The starting design was a nanobody of 118 residues, set against the RutC family protein yjgH from Chryseobacterium.

Target sequence: MENNKQPQLINPAELFNPAPYGFSHSISVESPSRMCFISGQSGGVGENHVLADDFKTQVQNALKNLQIVLQSHSMTFENIVKITLLIVDHNQEKLEIWTEEARKVWKSTLLPTSTLIPVSQLALPGMLFEIDAIALE

Starting nanobody sequence: QVQLQESGGGLVQAGGSLRLSCAGSGRTSSIKLVAWFRQAPGKEREFVSSIDFDFDLTVYRDSVKGRFTIARDNAANAVYLQMNSLKPEDTAVYYCAAKLPRQLRNYWGQGTQVTVSS

Computed backbone of the complex, before any changes:
């Protein structure tokens, strides 16, 4: 007999629907067996941290870097319960780009909770996007 | 439900090779990711390698990169870990783990012993 606990995702009806923006209002997980705290992932590729010039490509590369980290813990995007987005000079076009790319990796209704923070710059020159995450199982 | 069985472990001299196999039964067609972990006596279980079937991406622990190769064998419906240039520090029980959609936890095999003598 297996006792599989599932995350409880709650979007209260009193609040706007967050799903079109790629996130959920809340997720609770009872008795997680592992917690994985993931440093912010930039769009830098490889050991030399090569950055593309454009925002969209940096988002795609950051999500691939996040996949690499998750995979090293035998986790998937469905294990992520919280993300924080740091976006240089955020605007509506960048929000739409993020939402489109997030849809490609969060393919189910298990959408993470999310905070987006506009910033003036990130740690290294040329960084336009950073995502950190907390994953549970 | 998925059940996993490792095979291919054994005793080998340093510098030798072994191939581990992870075979599954049950709902194996929906597996998203297979990973190998290992655990030596008195140590915590540690990640070795993984292959993600959706992104077609392999990841390796630094100490095994270039020596170990993880691959899917579609004909056998199995995942292999080819271990070359084995060192005594590779001695451990090796476990495979599989992740299914909408499941937070991995399904684990029972493990296979790998012993590398000097």
């Amino acid at each position: 007999m297996e006792n599989n606990k599932q995350p409880q995702l709650i979007n209260p009806a009193e609040l706007f629907n967050p799903a079109p923006y790629g996130f959920s209002h809340s997720i609770s997980v009872e008795s997680p067996s592992r917690m994985c705290f993931i440093s912010g992932q930039s769009g830098g590729v490889g050991e030399n941290h090569v950055l593309a010039d454009d925002f969209k490509t940096q988002v795609q590369n950051a999500l691939k870097n996040l996949q690499i980290v998750l995979q090293s813990h035998s986790m998937t995007f469905e294990n992520i319960v919280k993300i924080t987005l740091l976006i240089v000079d955020h605007n509506q076009e960048k929000l739409e780009i993020w939402t489109e790319e997030a849809r490609k990796v969060w393919k189910s209704t298990l959408l993470p909770t999310s905070t987006l923070i506009p910033v003036s710059q990130l740690a290294l020159p040329g960084m336009l996007f950073e995502i950190d995450a907390i994953a549970l199982e | 439900q998925v059940q996993l069985q490792e095979s291919g472990g054994g005793l080998v001299q340093a510098g030798g090779s072994l191939r581990l196999s992870c075979a599954g039964s049950g709902r194996t067609s929906s597996i998203k990711l297979v990973a190998w972990f290992r655990q030596a006596p008195g140590k915590e279980r540690e990640f070795v390698s993984s292959i993600d079937f959706d992104f077609d991406l392999t990841v390796y622990r630094d100490s095994v990169k270039g020596r170990f190769t993880i691959a899917r064998d579609n004909a056998a419906n199995a995942v292999y870990l080819q271990m070359n240039s084995l060192k005594p520090e590779d001695t451990a029980v090796y476990y495979c783990a599989a992740k299914l959609p909408r499941q937070l936890r991995n399904y684990w095999g029972q493990g296979t012993q790998v012993t590398v003598s000097s």

Numbering is sequential along each chain, with no antibody scheme applied. The nanobody's CDR2 lay along the target helix carrying Gln67, Ile68 and Gln71, with Ser50, Asp52 and the backbone of Leu57 making hydrogen bonds there. Leu33 of CDR1 and the framework residues Phe37 and Phe47 covered the stretch around target Gln71 and Ser74. CDR3 reached from Ser74 to target Glu78, Asn79 and Glu137. All structures and binding changes described here were computed, and none was measured in the laboratory.

The first step was L57W, at a CDR2 leucine that rested against target Gln67 and hydrogen-bonded to Gln71 through its backbone. The mutation seemed to diminish predicted affinity. Tryptophan kept both contacts and reached target Lys64, but the binder's Phe55 lost touch with target Phe77, so the large ring may have disturbed its neighbour.

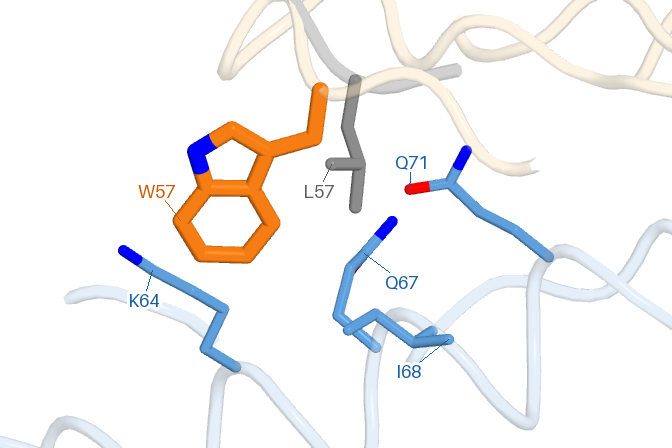
L57W beside target Lys64, Gln67, Ile68 and Gln71, with the old side chain gray, the new one orange and the target blue. In every panel, a dashed line is a polar contact in that particular model; a bond that most other predictions lack is treated as absent in the text.

L104Q and R105S were then combined in CDR3. Leu104 lay against target Pro7, Asn79 and Glu137 and made a backbone hydrogen bond to Asn79, whereas Arg105 only grazed the surface. The variant was predicted to bind far less strongly than the starting design and could not be placed reliably. Losing the leucine's nonpolar contact was a plausible cause, though neither mutation was tested alone.

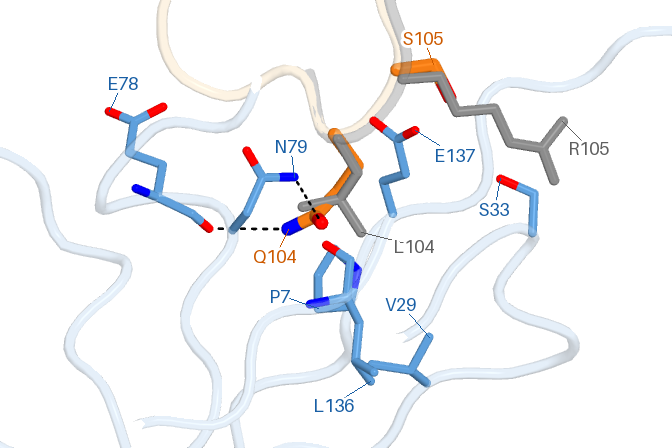
L104Q and R105S near target Pro7, Ser33, Asn79 and Glu137.

The next step joined V59E, R102L, L104R and Y107F. Val59 touched target Ile68, Gln71 and Ser72, Arg102 bonded to Glu78 through its backbone, Leu104 sat by Pro7, and Tyr107 skimmed Asn4. Together they greatly weakened modelled binding, leaving the binding mode uncertain. Charges at two formerly hydrophobic contacts may have been costly, since charged groups resist giving up water.

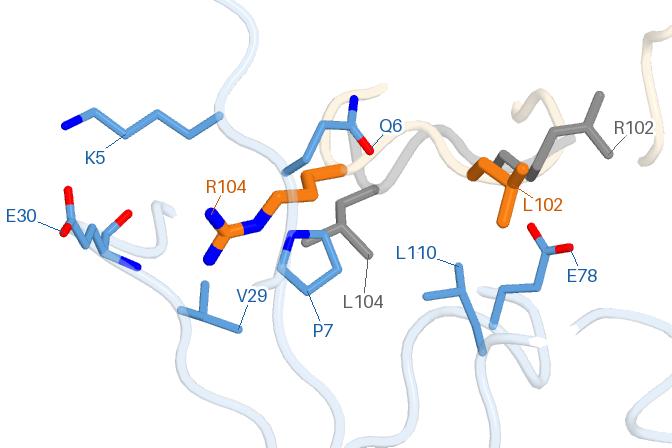
L104R and R102L laid onto the earlier design's pose, near target Pro7, Val29, Glu78 and Leu110.

T58V was paired with K99I. Thr58 hardly met the target, while Lys99 formed a salt bridge with target Glu137, hydrogen-bonded to the backbone of Ser74 and leaned on Thr76. The pair seemed to reduce predicted affinity sharply, and no dependable complex emerged. Isoleucine can form neither of the lysine's polar bonds, which made K99I the likelier cause.

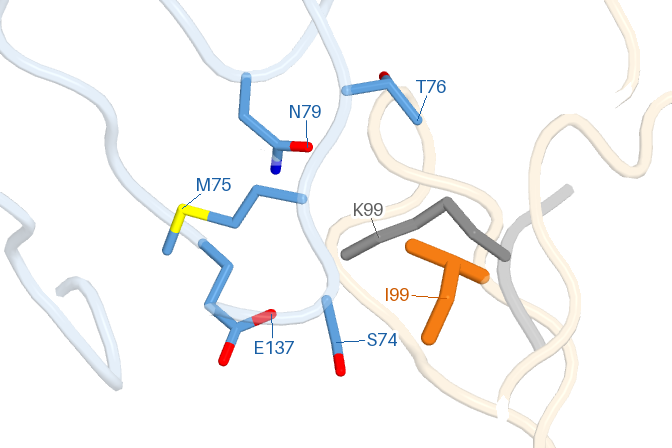
K99I near target Ser74, Thr76 and Glu137.

L57I, L104M, R105K and N106S came next. They replaced the leucines by target Gln67 and Pro7, the peripheral Arg105, and Asn106, which hydrogen-bonded to both the side chain and backbone of target Ser74. Computed binding was weaker than for the starting design. Ile57 leaned on Gln71 instead of Gln67, and Met104 kept the leucine's contacts and added Leu136. Ser106, however, scarcely reached Ser74, and Lys99 also lost its bond there, which may have outweighed the added contact.

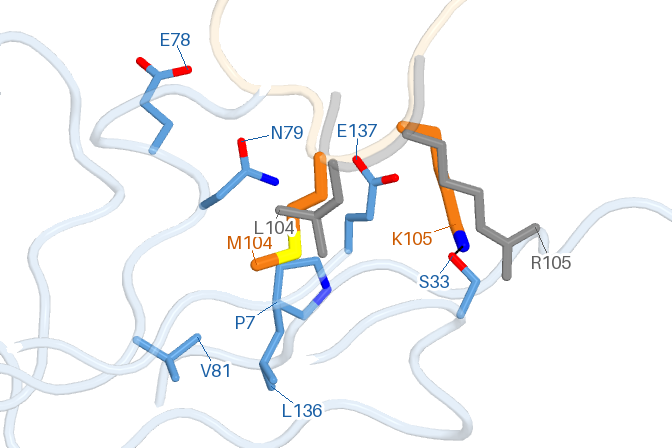
L104M and R105K near target Pro7, Asn79, Leu136 and Glu137.

Another step combined L57H and V59H, at residues lying on the target helix, with K99N and N106S, at residues bonded to target Ser74. The set weakened predicted binding, and the nanobody's position was unresolved. Asparagine could not have kept the salt bridge to Glu137, but the effects of the four mutations could not be separated.

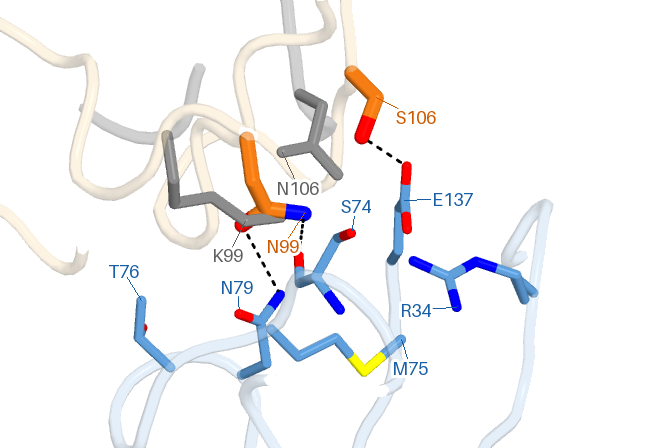
K99N and N106S near target Arg34, Ser74, Thr76 and Glu137.

K99R alone changed the residue linking target Ser74 and Glu137 while keeping its positive charge. It seemed to diminish predicted affinity greatly, with no trustworthy placement on the target. Charge alone therefore appeared insufficient. The site probably suited lysine's reach and compact amino group, a reading consistent with the isoleucine and asparagine variants.

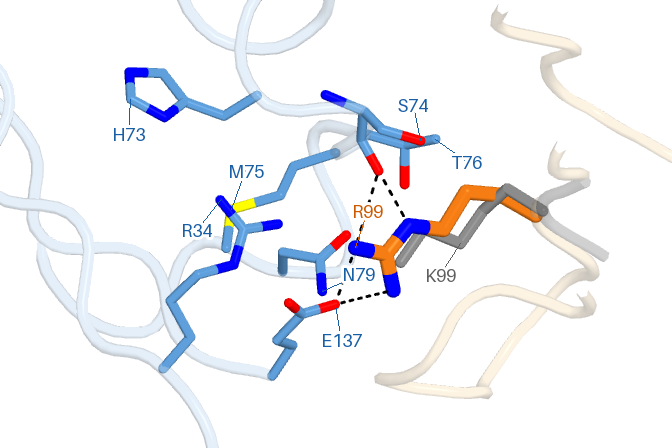
K99R near target Arg34, Ser74, Thr76 and Glu137.

L57F and N106S altered the leucine on target Gln67 and the asparagine bonded to Ser74. This variant was expected to bind less strongly than the starting design. Phe57 spread over target Lys64, Gln67 and Ile68, but Ser106 made no bond to Ser74, Lys99 lost its own, and Asp52 lost its bond to Gln67. The wider contact apparently did not repay these polar losses.

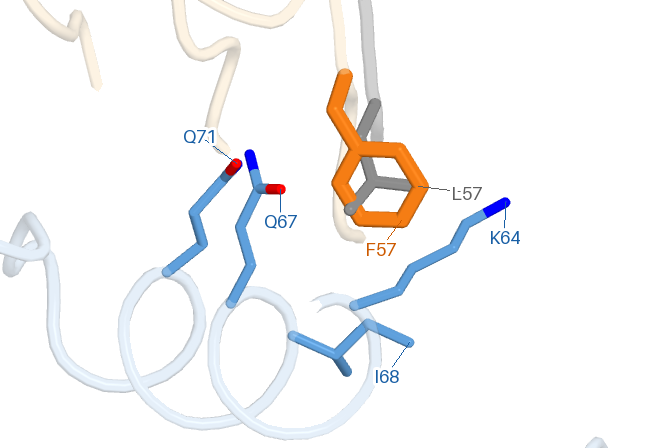
L57F beside target Lys64, Gln67, Ile68 and Gln71.

L57P changed the same leucine, with its Gln67 contact and backbone bond to Gln71. It weakened modelled binding. Proline kept both and added target Ile68, while the binder's Arg105 gained a bond to target Ser33. Lys99 again lost its bond to Ser74, hinting that a change in CDR2 could shift how CDR3 sat.

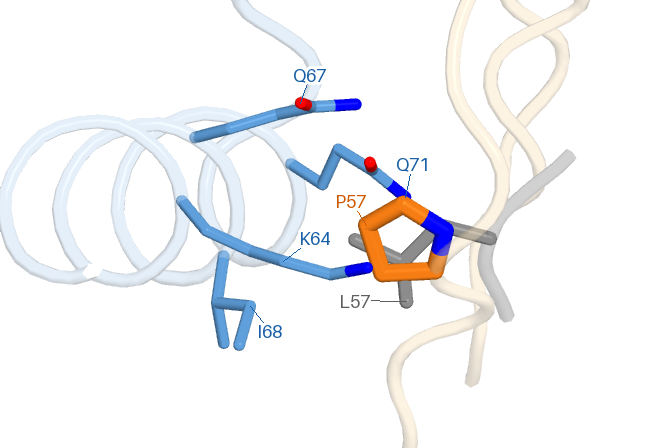
L57P beside target Lys64, Gln67, Ile68 and Gln71.

S50N and R102Q were introduced together. Ser50 hydrogen-bonded to the side chain and backbone of target Gln71, and Arg102 held Glu78 through its own backbone. The pair seemed to enhance predicted affinity, and the variant became the best design so far. Both new residues kept the old bonds, while Asn50 added one to target Ser74 and Gln102 one to Thr109. Amides can donate and accept hydrogen bonds, which probably suited these hydroxyl groups, although neither mutation could be credited alone. The binder's Lys32 also settled against target Thr76 and Glu78, while Leu33 and Phe37 left Ser74.

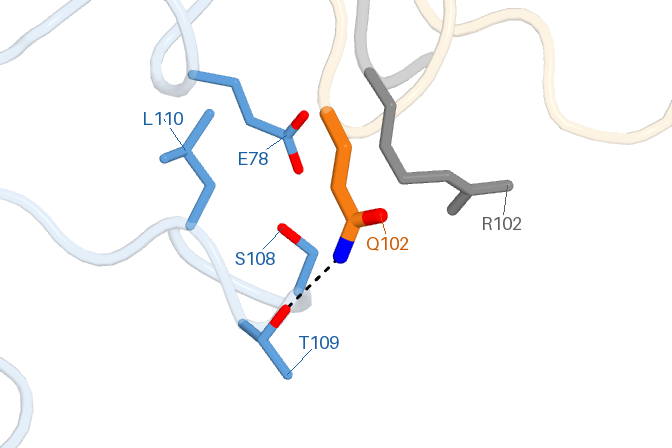
R102Q near target Glu78, Ser108, Thr109 and Leu110.

On this new background came N106I, at an asparagine that now only brushed target Glu137. The variant was predicted to bind less strongly than the best design so far. Ile106 pressed against Glu137, and the binder's Arg105 lost its contacts with that residue and target Ser31. A nonpolar group may have been a poor neighbour for the carboxylate.

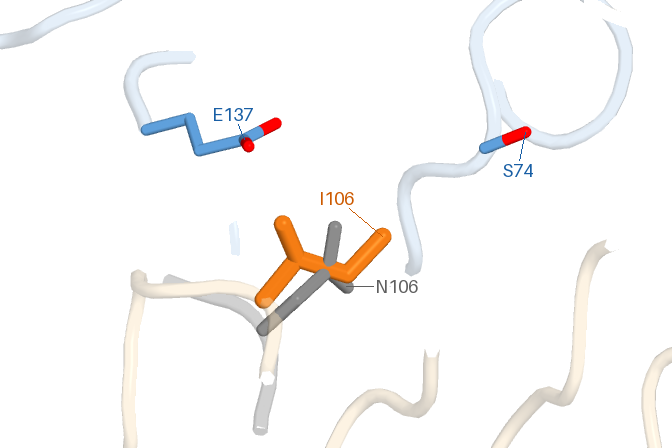
N106I near target Ser74 and Glu137.

K32N and D52E replaced the lysine lying on target Thr76 and Glu78 and the aspartate hydrogen-bonded to Gln67. They weakened computed binding. Asn32 merely grazed target Lys107, Glu52 touched Gln67 and Gln71 without a hydrogen bond, and Asn50 lost its bond to Ser74. These losses offered a likely explanation, despite new contacts for the binder's Leu33.

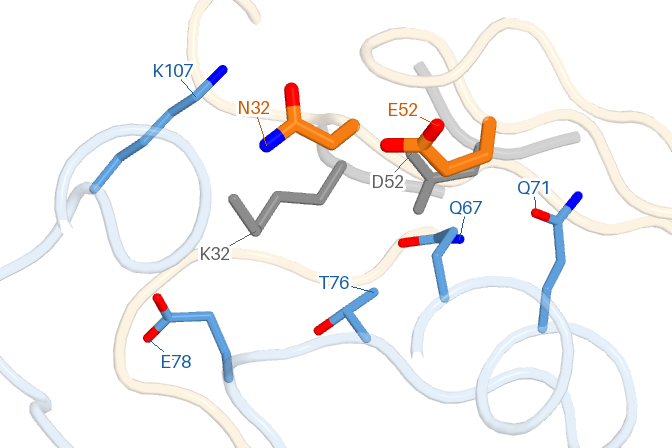
D52E and K32N near target Gln67, Gln71, Thr76, Glu78 and Lys107.

R105N changed an arginine that bonded to the backbone of target Ser31 and rested on Glu137. It seemed to leave predicted affinity about the same and was not kept. Asn105 bonded to the backbone of target Lys5 instead, so one peripheral contact apparently substituted for another.

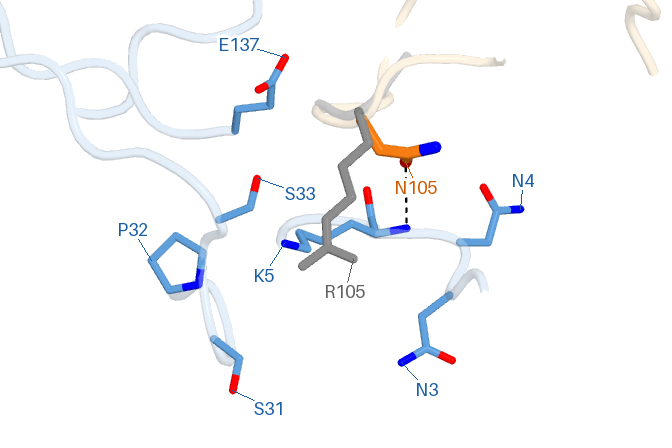
R105N near target Lys5, Ser31 and Glu137.

F55W enlarged the CDR2 ring that lay against target Gln67, Phe77 and Val105. The variant was predicted to bind more strongly and became the best design so far. Trp55 retained those contacts, extended to target Leu63 and Lys64, and hydrogen-bonded to Gln67. The indole probably filled this partly hydrophobic patch better while offering a donor that phenylalanine lacks.

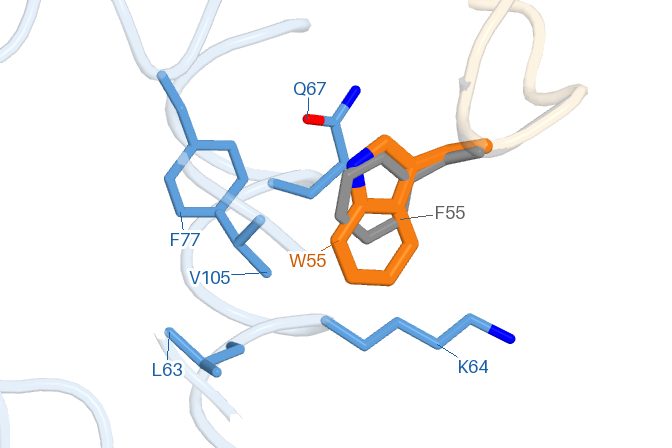
F55W among target Leu63, Lys64, Gln67, Phe77 and Val105.

D52N was then combined with W55F, altering the aspartate bonded to target Gln67 and the tryptophan spanning that patch. The pair greatly weakened modelled binding. Asn52 touched Gln71 but made no bond to Gln67, and Phe55 reached only Gln67 and Phe77. Losing both hydrogen bonds to Gln67 along with nonpolar coverage probably accounted for the fall.

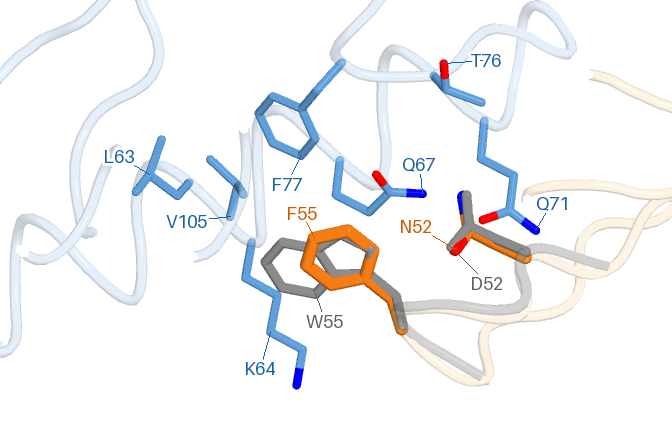
W55F and D52N near target Leu63, Gln67, Gln71, Phe77 and Val105.

D52N by itself changed the aspartate bonded to target Gln67 with Trp55 in place. It seemed to diminish predicted affinity, though less than the double mutation had. Asn52 only skimmed the target, and the binder's Lys32 lost contact with Glu78. Aspartate thus appeared the better partner for Gln67, and the comparison again supported tryptophan at position 55.

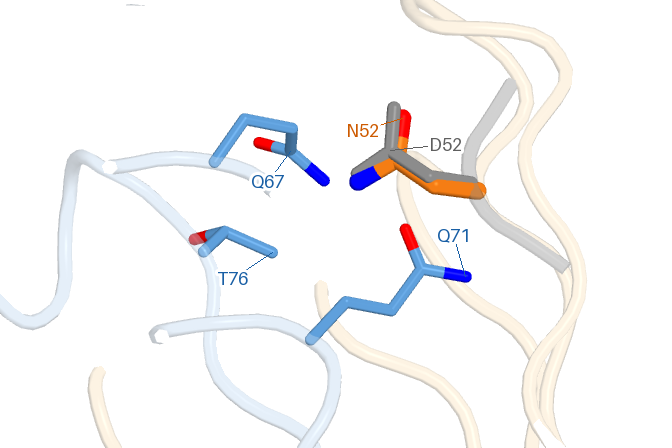
D52N near target Gln67, Gln71 and Thr76.

K32I, D52N, L57Y and P101R were made together. Lys32 lay on target Thr76 and Glu78, Asp52 bonded to Gln67, Leu57 retained only its backbone bond to Gln71, and Pro101 grazed Glu78. The variant was predicted to bind more strongly than the best design so far and replaced it. Ile32 kept the lysine's contacts, Tyr57 added packing against target Ile68 and Gln71, and the binder's Leu33 regained Gln71 and Ser74. Asn52 and Arg101 made only glancing contact. Trp55 lost Leu63 and its hydrogen bond, and Lys99 came near the like-charged target Arg34. Better packing may have offset these costs and that of D52N, but no single mutation could be credited.

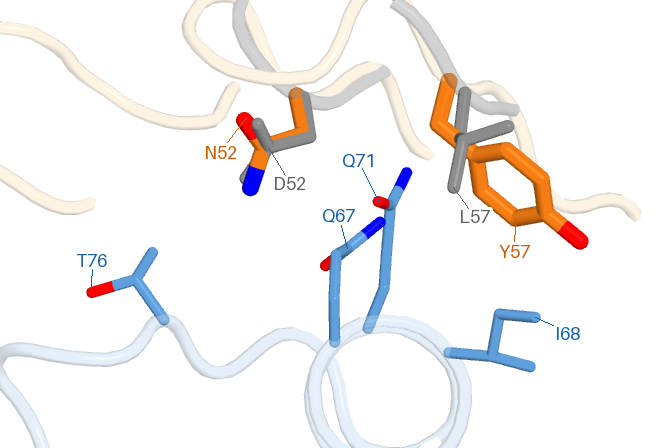
L57Y and D52N near target Gln67, Ile68, Gln71 and Thr76.

This variant was the best overall, carrying K32I, S50N, D52N, F55W, L57Y, P101R and R102Q. Its interface was modelled with confidence, and it was predicted to bind far more strongly than the starting design.

Final nanobody sequence: QVQLQESGGGLVQAGGSLRLSCAGSGRTSSIILVAWFRQAPGKEREFVSNINFDWDYTVYRDSVKGRFTIARDNAANAVYLQMNSLKPEDTAVYYCAAKLRQQLRNYWGQGTQVTVSS

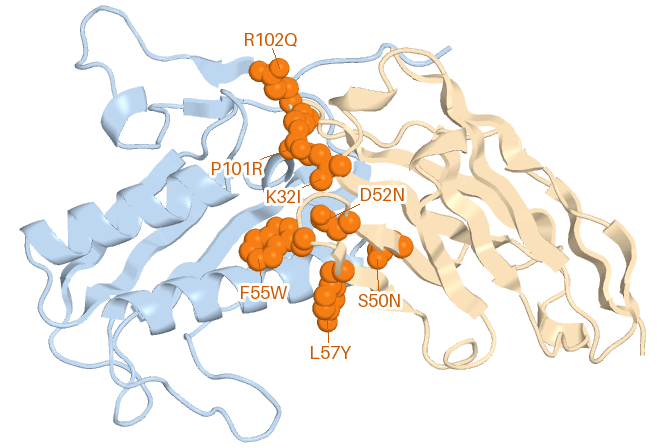
The final complex, with the target pale blue, the binder pale orange and the side chains that differ from the start as orange spheres.

The predictions favoured a binder that covered the target helix around Gln67 and Gln71 while holding Ser74 and Glu137. The clearest preferences were for tryptophan at binder position 55, against target Phe77 and Val105, and lysine at 99, linking Ser74 to Glu137. Amides at 50 and 102, bonded to target Gln71, Ser74 and Thr109, were favoured as a pair. Position 104 appeared to need a hydrophobic side chain by target Pro7, and position 32 enough nonpolar surface to lie on Thr76 and Glu78, whereas 105 tolerated asparagine. Tyrosine at 57 and asparagine at 52 were supported only in combination, and aspartate was preferred when 52 was changed alone. The predictions argued against replacing Lys99, even with arginine, against isoleucine at 106, and, less certainly, against polar or charged residues at 59 and 104. Added contact seldom helped when hydrogen bonds to Ser74 were lost with it.